# Substitutions in a nanobody against a GIY-YIG domain-containing protein

The target is a GIY-YIG domain-containing protein from Bacteria candidate phyla.

Target sequence: MPSNTTSRVFFYIYILRSLTDGKNYIGYTNNLKRRIKEHEHGLSFSTKFRLPFKLIYFEGCLSEQDAKRREQYLKTTQGRRFTGLRLLEYQRQSAFGTGS

Starting nanobody, numbered sequentially along the chain: QVQLVESGGGSVQPGESLRLSCQASGRSISSYVMAWYRQAPGKQRELVARIYPNGDAKYGDSAWGRFTISRDNTRNTVYLQMTSLNVEDTAVYYCNGLKSIIIFGEEERQYWGRGTQVTVSS

The predicted pose of the binder on its target:
């Protein structure tokens, strides 16, 4: 993206599931590839001791403020309930260890 | 695919030291959580040490204070420096790796080496 041009960029909200503790990490970014590589290499204090993770969900929108609000929501009790229902089949299959 | 090959095992007397090496191939381990496990005869496989991509390490109870795990990403190698060895350290030592972030339907596959024998006897 040209740095001096106003352009529309997606802001991503994403969920990582820790294979160490079984709990989620929720974040947002305007560059998902870069942010994932930062987690991957232990460069994020919030996740470095909980590696490894699995990327289990992301969504995008065109407003940073909407992304921030969504991230905050997903960290609430209601947001955790949403996540559980949104990923119901994925989590059922992962819990049963169906394999390939 | 990642292949792991351990070396450096052998027979030593109590109190002596050994350095184990794990050579990885197929992919860079820079984005992998690497570990050493061991299995003594008749016992369950247990974690000895784990090292994260940023170099931080965690140790199992049996290794604390005596063993040091390290990694050299440029040589694609993980090491286990063992000191003050005793008879209870006799086991087959295994190198282990798992990608630190799994994406796009990648399998949660752990990669294991074939192991290297460490024997401590007087």

All structures and binding outcomes here are computational estimates, and none has been measured.

## E108->V

In the binder's CDR3, E108 forms a salt bridge with target K54 and rests against target L19. With valine there, the mutant is about as likely to bind as the starting design, by the model, so the start remains the running best.

V108 keeps the L19 contact but loses the salt bridge, while binder P53 gains contact with target E40. A nonpolar side chain beside leucine may offset the lost charge pair.

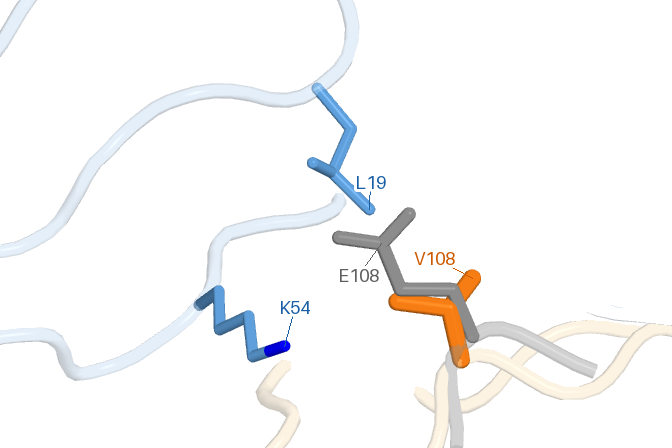
E108->V near target L19 and K54, with the old side chain gray, the new one orange and target residues blue. Here and below, any dashes link polar atoms that lie close in one sampled model; the discussion ignores those that don't recur across predictions.

## S100->Y

CDR3's S100 lies against target E40 and L51, hydrogen-bonds to the E40 backbone, and pairs its own backbone with target F53. The model finds the tyrosine mutant far less likely to bind, and it is dropped.

No reliable complex is predicted. Serine probably occupies a space too tight for an aromatic ring.

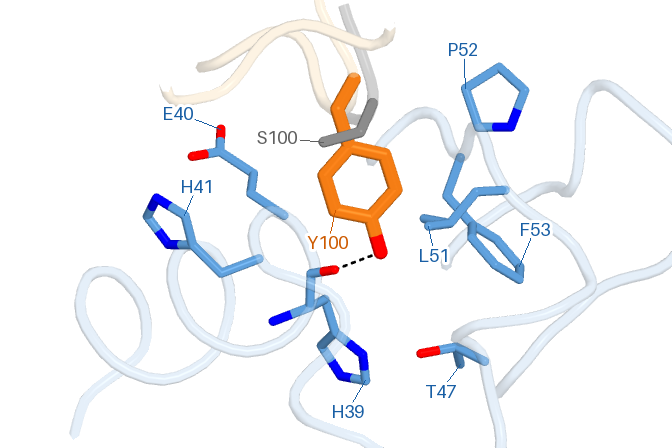
S100->Y among target residues including E40, L51 and F53.

## P53->K + L98->I + K99->S

CDR2's P53 touches target H41 and L51. In CDR3, L98 meets target P52, and K99 only grazes target E40 and P52. This mutant is much less likely to bind, by the model, and the running best stands.

It has no dependable placement on the target. Exchanging a compact, rigid proline for a long, charged lysine could disturb CDR2, but the three effects cannot be separated.

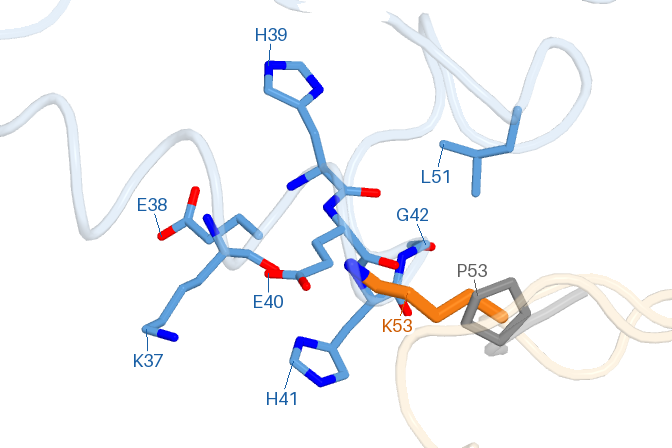
P53->K laid onto the earlier design's pose, near target E40, H41 and L51.

## L98->R

Binder L98, in contact with target P52, now changes alone. The model rates the mutant more likely to bind, and it becomes the running best.

R98 still touches P52, and the gains appear in CDR2: Y52 meets target F49, N54 hydrogen-bonds to the target's G42 backbone, and D56 forms a salt bridge with target K48. Binder V33 loses contact with target P52. Arginine may therefore help indirectly, by adjusting how the nanobody sits.

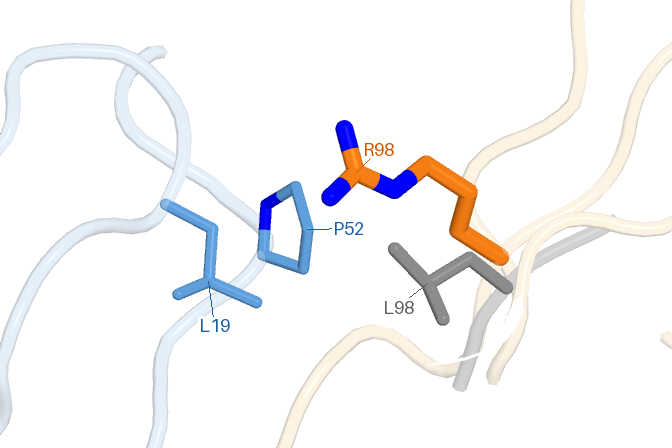
L98->R beside target L19 and P52.

## A57->L

A57, in the binder's CDR2, has no persistent contact with the target. Leucine here makes binding less likely, by the model, and is not kept.

L57 makes no steady contact either, but binder Y52 loses target F49, and binder D56 loses its salt bridge to target K48. The added bulk may shift the neighboring loop residues.

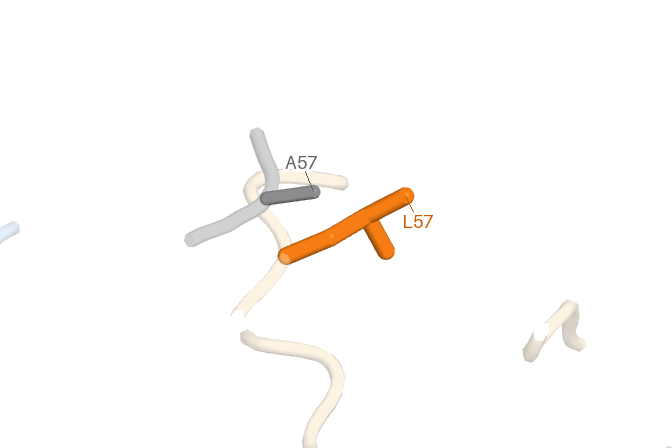
A57->L, with no target residue close enough to be drawn.

## E108->Q

In the running best, binder E108 touches target L19 and K54 and pairs with the lysine's charge. The glutamine mutant comes out less likely to bind in the model, so glutamate stays.

Q108 touches the same residues without the salt bridge. It may give up the charge without the nonpolar compensation that valine offered, although valine was tested in the starting design.

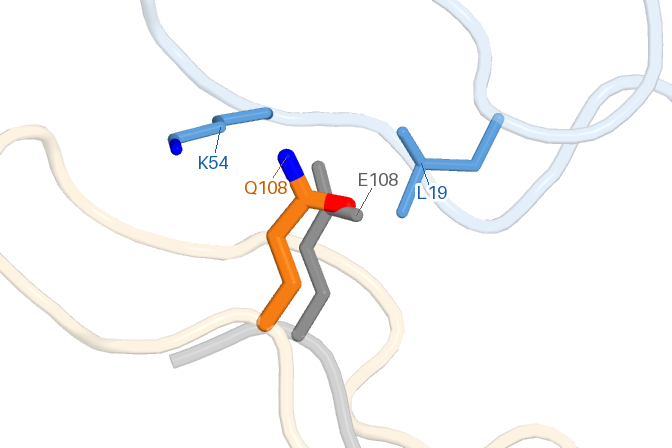
E108->Q beside target L19 and K54.

## Y52->H + D56->W + Q110->R

In CDR2, Y52 lies against target F49 and L51, while D56 touches F49 and forms the salt bridge with target K48. CDR3's Q110 has no lasting target contact. By the model, this mutant is more likely to bind, and all three substitutions enter the running best.

H52 keeps tyrosine's contacts and adds a hydrogen bond to the K48 backbone. W56 sacrifices the salt bridge but sets a broad ring against F49. R110 makes no steady contact, and binder S31 gains one with target H41. Aromatic packing and a backbone hydrogen bond plausibly suit this target loop, though no single substitution can be credited.

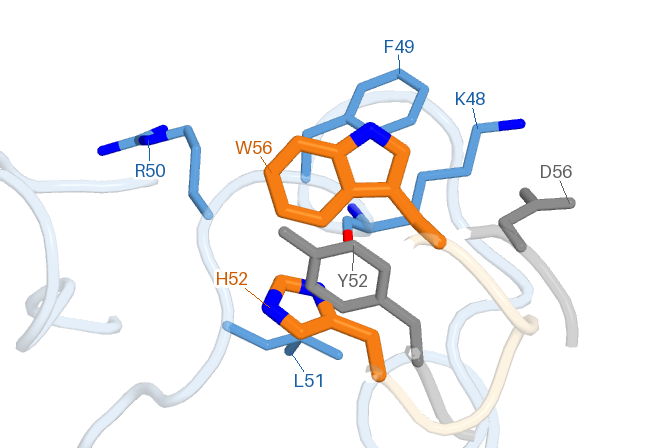
Y52->H + D56->W against target K48, F49, R50 and L51.

## S100->N

Binder S100 still sits between target E40 and L51, hydrogen-bonded to the backbones of E40 and F53. Asparagine leaves the mutant far less likely to bind, by the model, and serine is retained.

The prediction yields no trustworthy pose. Asparagine is polar and only modestly larger, so the site seems to need serine's small size or its exact hydroxyl geometry.

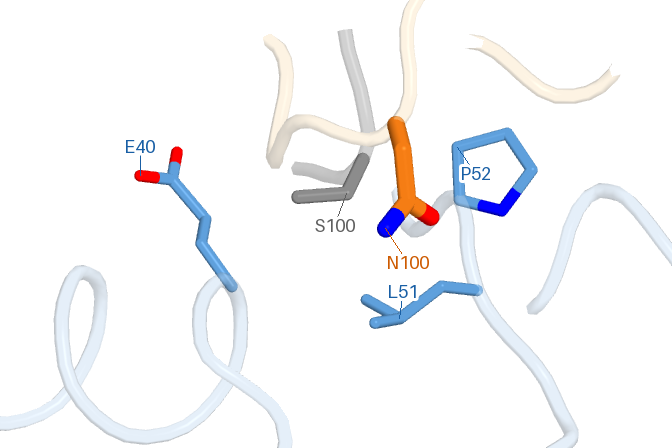
S100->N near target E40, L51 and P52.

## S31->D + I101->R + I102->V

CDR1's S31 touches target E40 and H41. In CDR3, I101 nestles against target I36, H39, E40 and F53, while I102 touches target K54 and pairs backbones with target F53 and L55. The model judges this combination much less likely to bind, and it is set aside.

No convincing complex emerges. Aspartate could repel E40, and arginine would bring charge into a partly hydrophobic patch, but neither is tested alone.

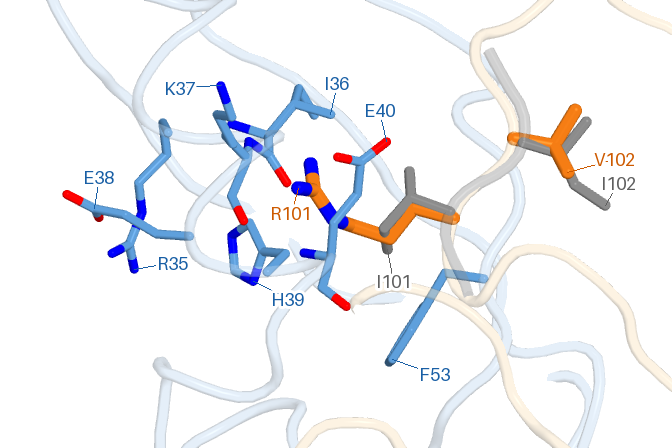
I101->R + I102->V laid onto the earlier design's pose, near target I36, H39, E40 and F53.

## N54->G + W56->S + K99->P

Binder N54 contacts target G42 and K48, binder W56 covers target F49, and binder K99 now has a salt bridge with target E40. Binding becomes far less likely, by the model, leaving the running best unchanged.

The mutant cannot be placed with confidence. Serine removes the ring that met F49, and proline may distort the CDR3 backbone just before S100. Either could contribute.

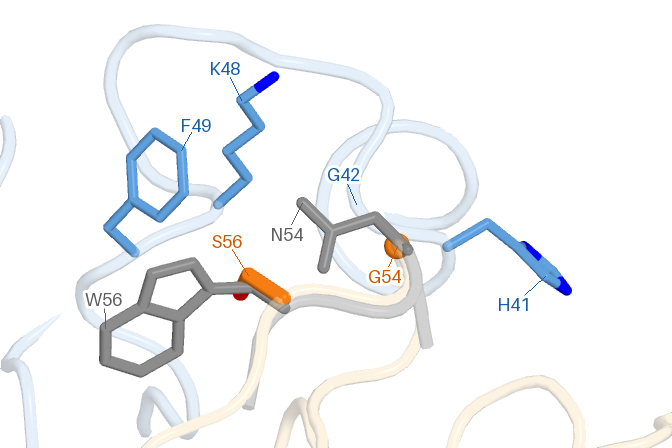
N54->G + W56->S near target H41, G42, K48 and F49.

## S31->N + S100->F + E108->Q

These substitutions replace binder S31 beside target E40 and H41, binder S100 between target E40 and L51, and binder E108 at its salt bridge with target K54. The mutant is far less likely to bind in the model's estimate and is discarded.

Its pose is unresolved. Crowding by F100 would fit the earlier results at that position, and E108->Q was already unfavorable alone.

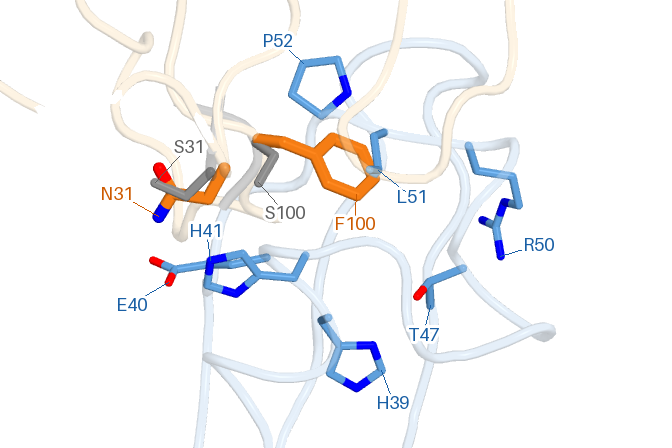
S100->F + S31->N laid onto the earlier design's pose, near target E40, H41 and L51.

## N54->G + I101->V

Binder N54 rests on target G42 and K48, and binder I101 on target I36, H39, E40 and F53. This pair makes the nanobody more likely to bind, by the model, and is carried into the running best.

G54 merely brushes target H41. V101 keeps its contacts with the target helix but loses F53, while binder P53 gains target E40. Smaller residues may let the loops settle better, though the contacts do not clearly explain the gain. Glycine's acceptance here points to W56->S or K99->P in the earlier triple mutant.

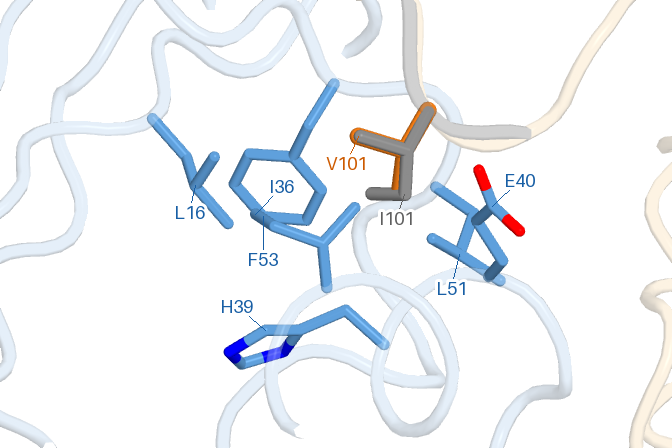
I101->V among target residues including I36, H39, E40 and F53.

## G54->L + S100->M + I102->L

Binder G54 has only a glancing contact with target H41. Binder S100 and I102 pair with the target's F53 to L55 strand, and S100 also hydrogen-bonds to the target's E40 backbone. The model makes this mutant much less likely to bind, so none of it is kept.

No credible pose is found. Methionine is another enlargement at position 100, which makes it a likely cause, though either leucine may contribute.

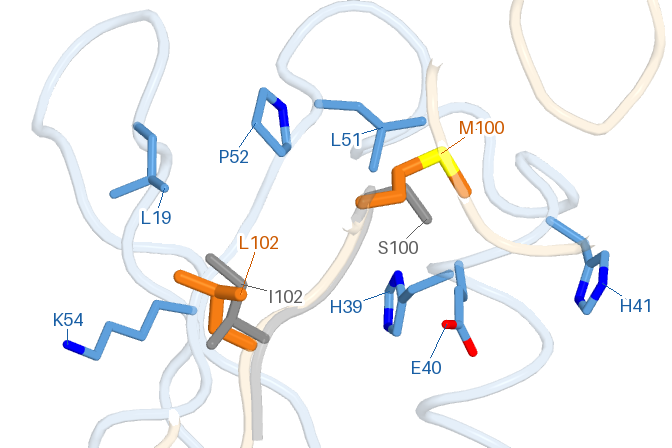
S100->M + I102->L near target E40, L51, P52 and K54.

## H52->Y + G54->N + W56->D

These substitutions restore the starting CDR2. Beforehand, H52 hydrogen-bonds to the target's K48 backbone and touches target F49 and L51, G54 skims target H41, and W56 lies on F49. By the model, the mutant is far less likely to bind, and the running best holds.

Y52 keeps the packing but lacks the hydrogen bond. N54 bonds to the target's G42 backbone, D56 regains the K48 salt bridge, and binder V33 loses target P52. The restored polar contacts apparently cannot replace what H52, G54 and W56 provide together.

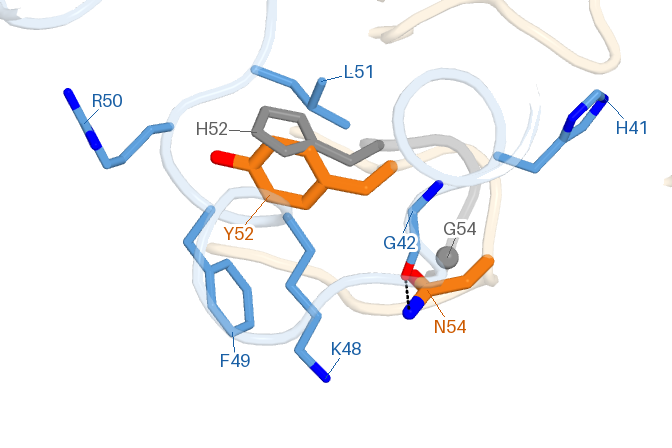
H52->Y + G54->N near target G42, K48, F49 and L51.

## K99->H + R109->K

In CDR3, K99 forms a salt bridge with target E40, while R109 has no regular target contact. The mutant is about equally likely to bind, by the model, and does not replace the running best.

H99 touches E40 without the salt bridge, and K109 makes no steady contact. That charge pair therefore seems dispensable here.

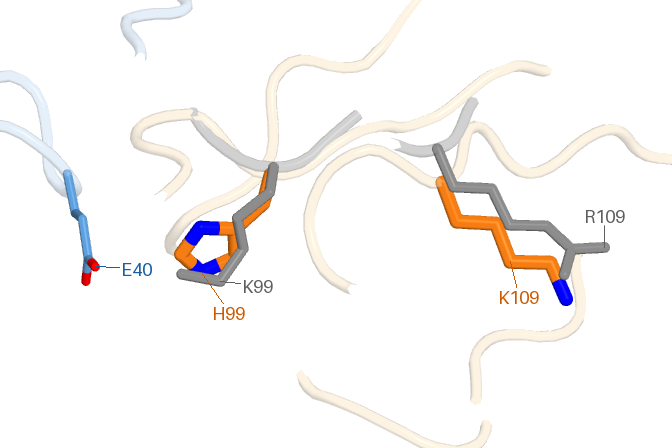
K99->H + R109->K, with target E40 drawn.

## R50->I + P53->E + I103->T

In CDR2, R50 only just reaches target T20, and P53 sits against target E40, H41 and L51. CDR3's I103 contacts target L55. The model finds binding far less likely, and the mutant is dropped.

There is no reliable pose to inspect. Glutamate beside target E40 could be repelled, and threonine offers L55 less hydrophobic surface, but the cause is not isolated.

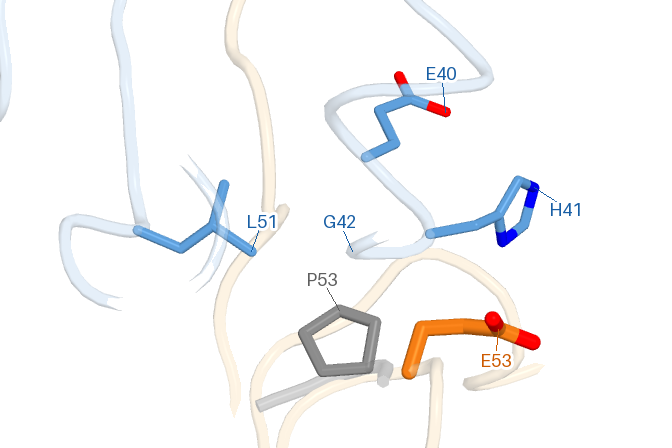
P53->E near target E40, H41, G42 and L51.

## What this target wants from a binder

The best design overall carries Y52->H + N54->G + D56->W + L98->R + I101->V + Q110->R. By the model, it is far more likely to bind than the start, and its interface is predicted with confidence.

Final sequence: QVQLVESGGGSVQPGESLRLSCQASGRSISSYVMAWYRQAPGKQRELVARIHPGGWAKYGDSAWGRFTISRDNTRNTVYLQMTSLNVEDTAVYYCNGRKSVIIFGEEERRYWGRGTQVTVSS

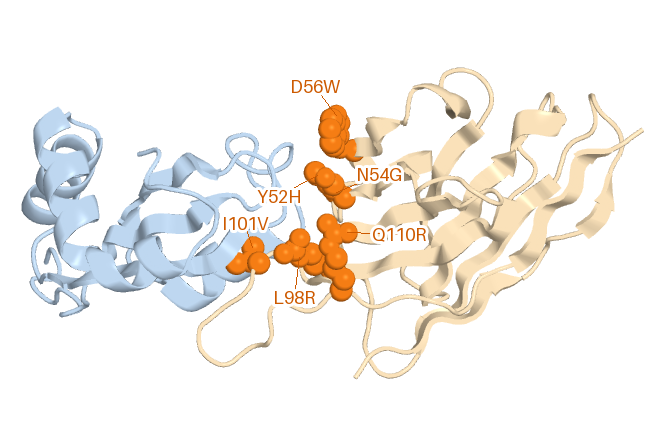
The whole final complex, with the target pale blue, the binder pale orange and side chains that differ from the start as orange spheres.

The predictions favor a CDR3 whose backbone pairs with the target's F53 to L55 strand. Small S100 appears central, with hydrophobic V101 against the target helix, I102 along the strand and I103 on target L55. Binder E108 supplies a charge partner for target K54, although valine was tolerated in the starting design. R98 seems to help indirectly, and position 99 accepts lysine or histidine.

In CDR2, the predictions favor H52, G54 and W56 as a set, with the rings meeting the target's K48 to L51 loop and binder P53 beside target E40 and H41. CDR1's S31 and V33 complete the interface.

They disfavor larger residues at binder position 100, leucine at 57 and glutamine at 108. Charged residues at 31, 53 or 101 also look risky, though they were tried only in combinations.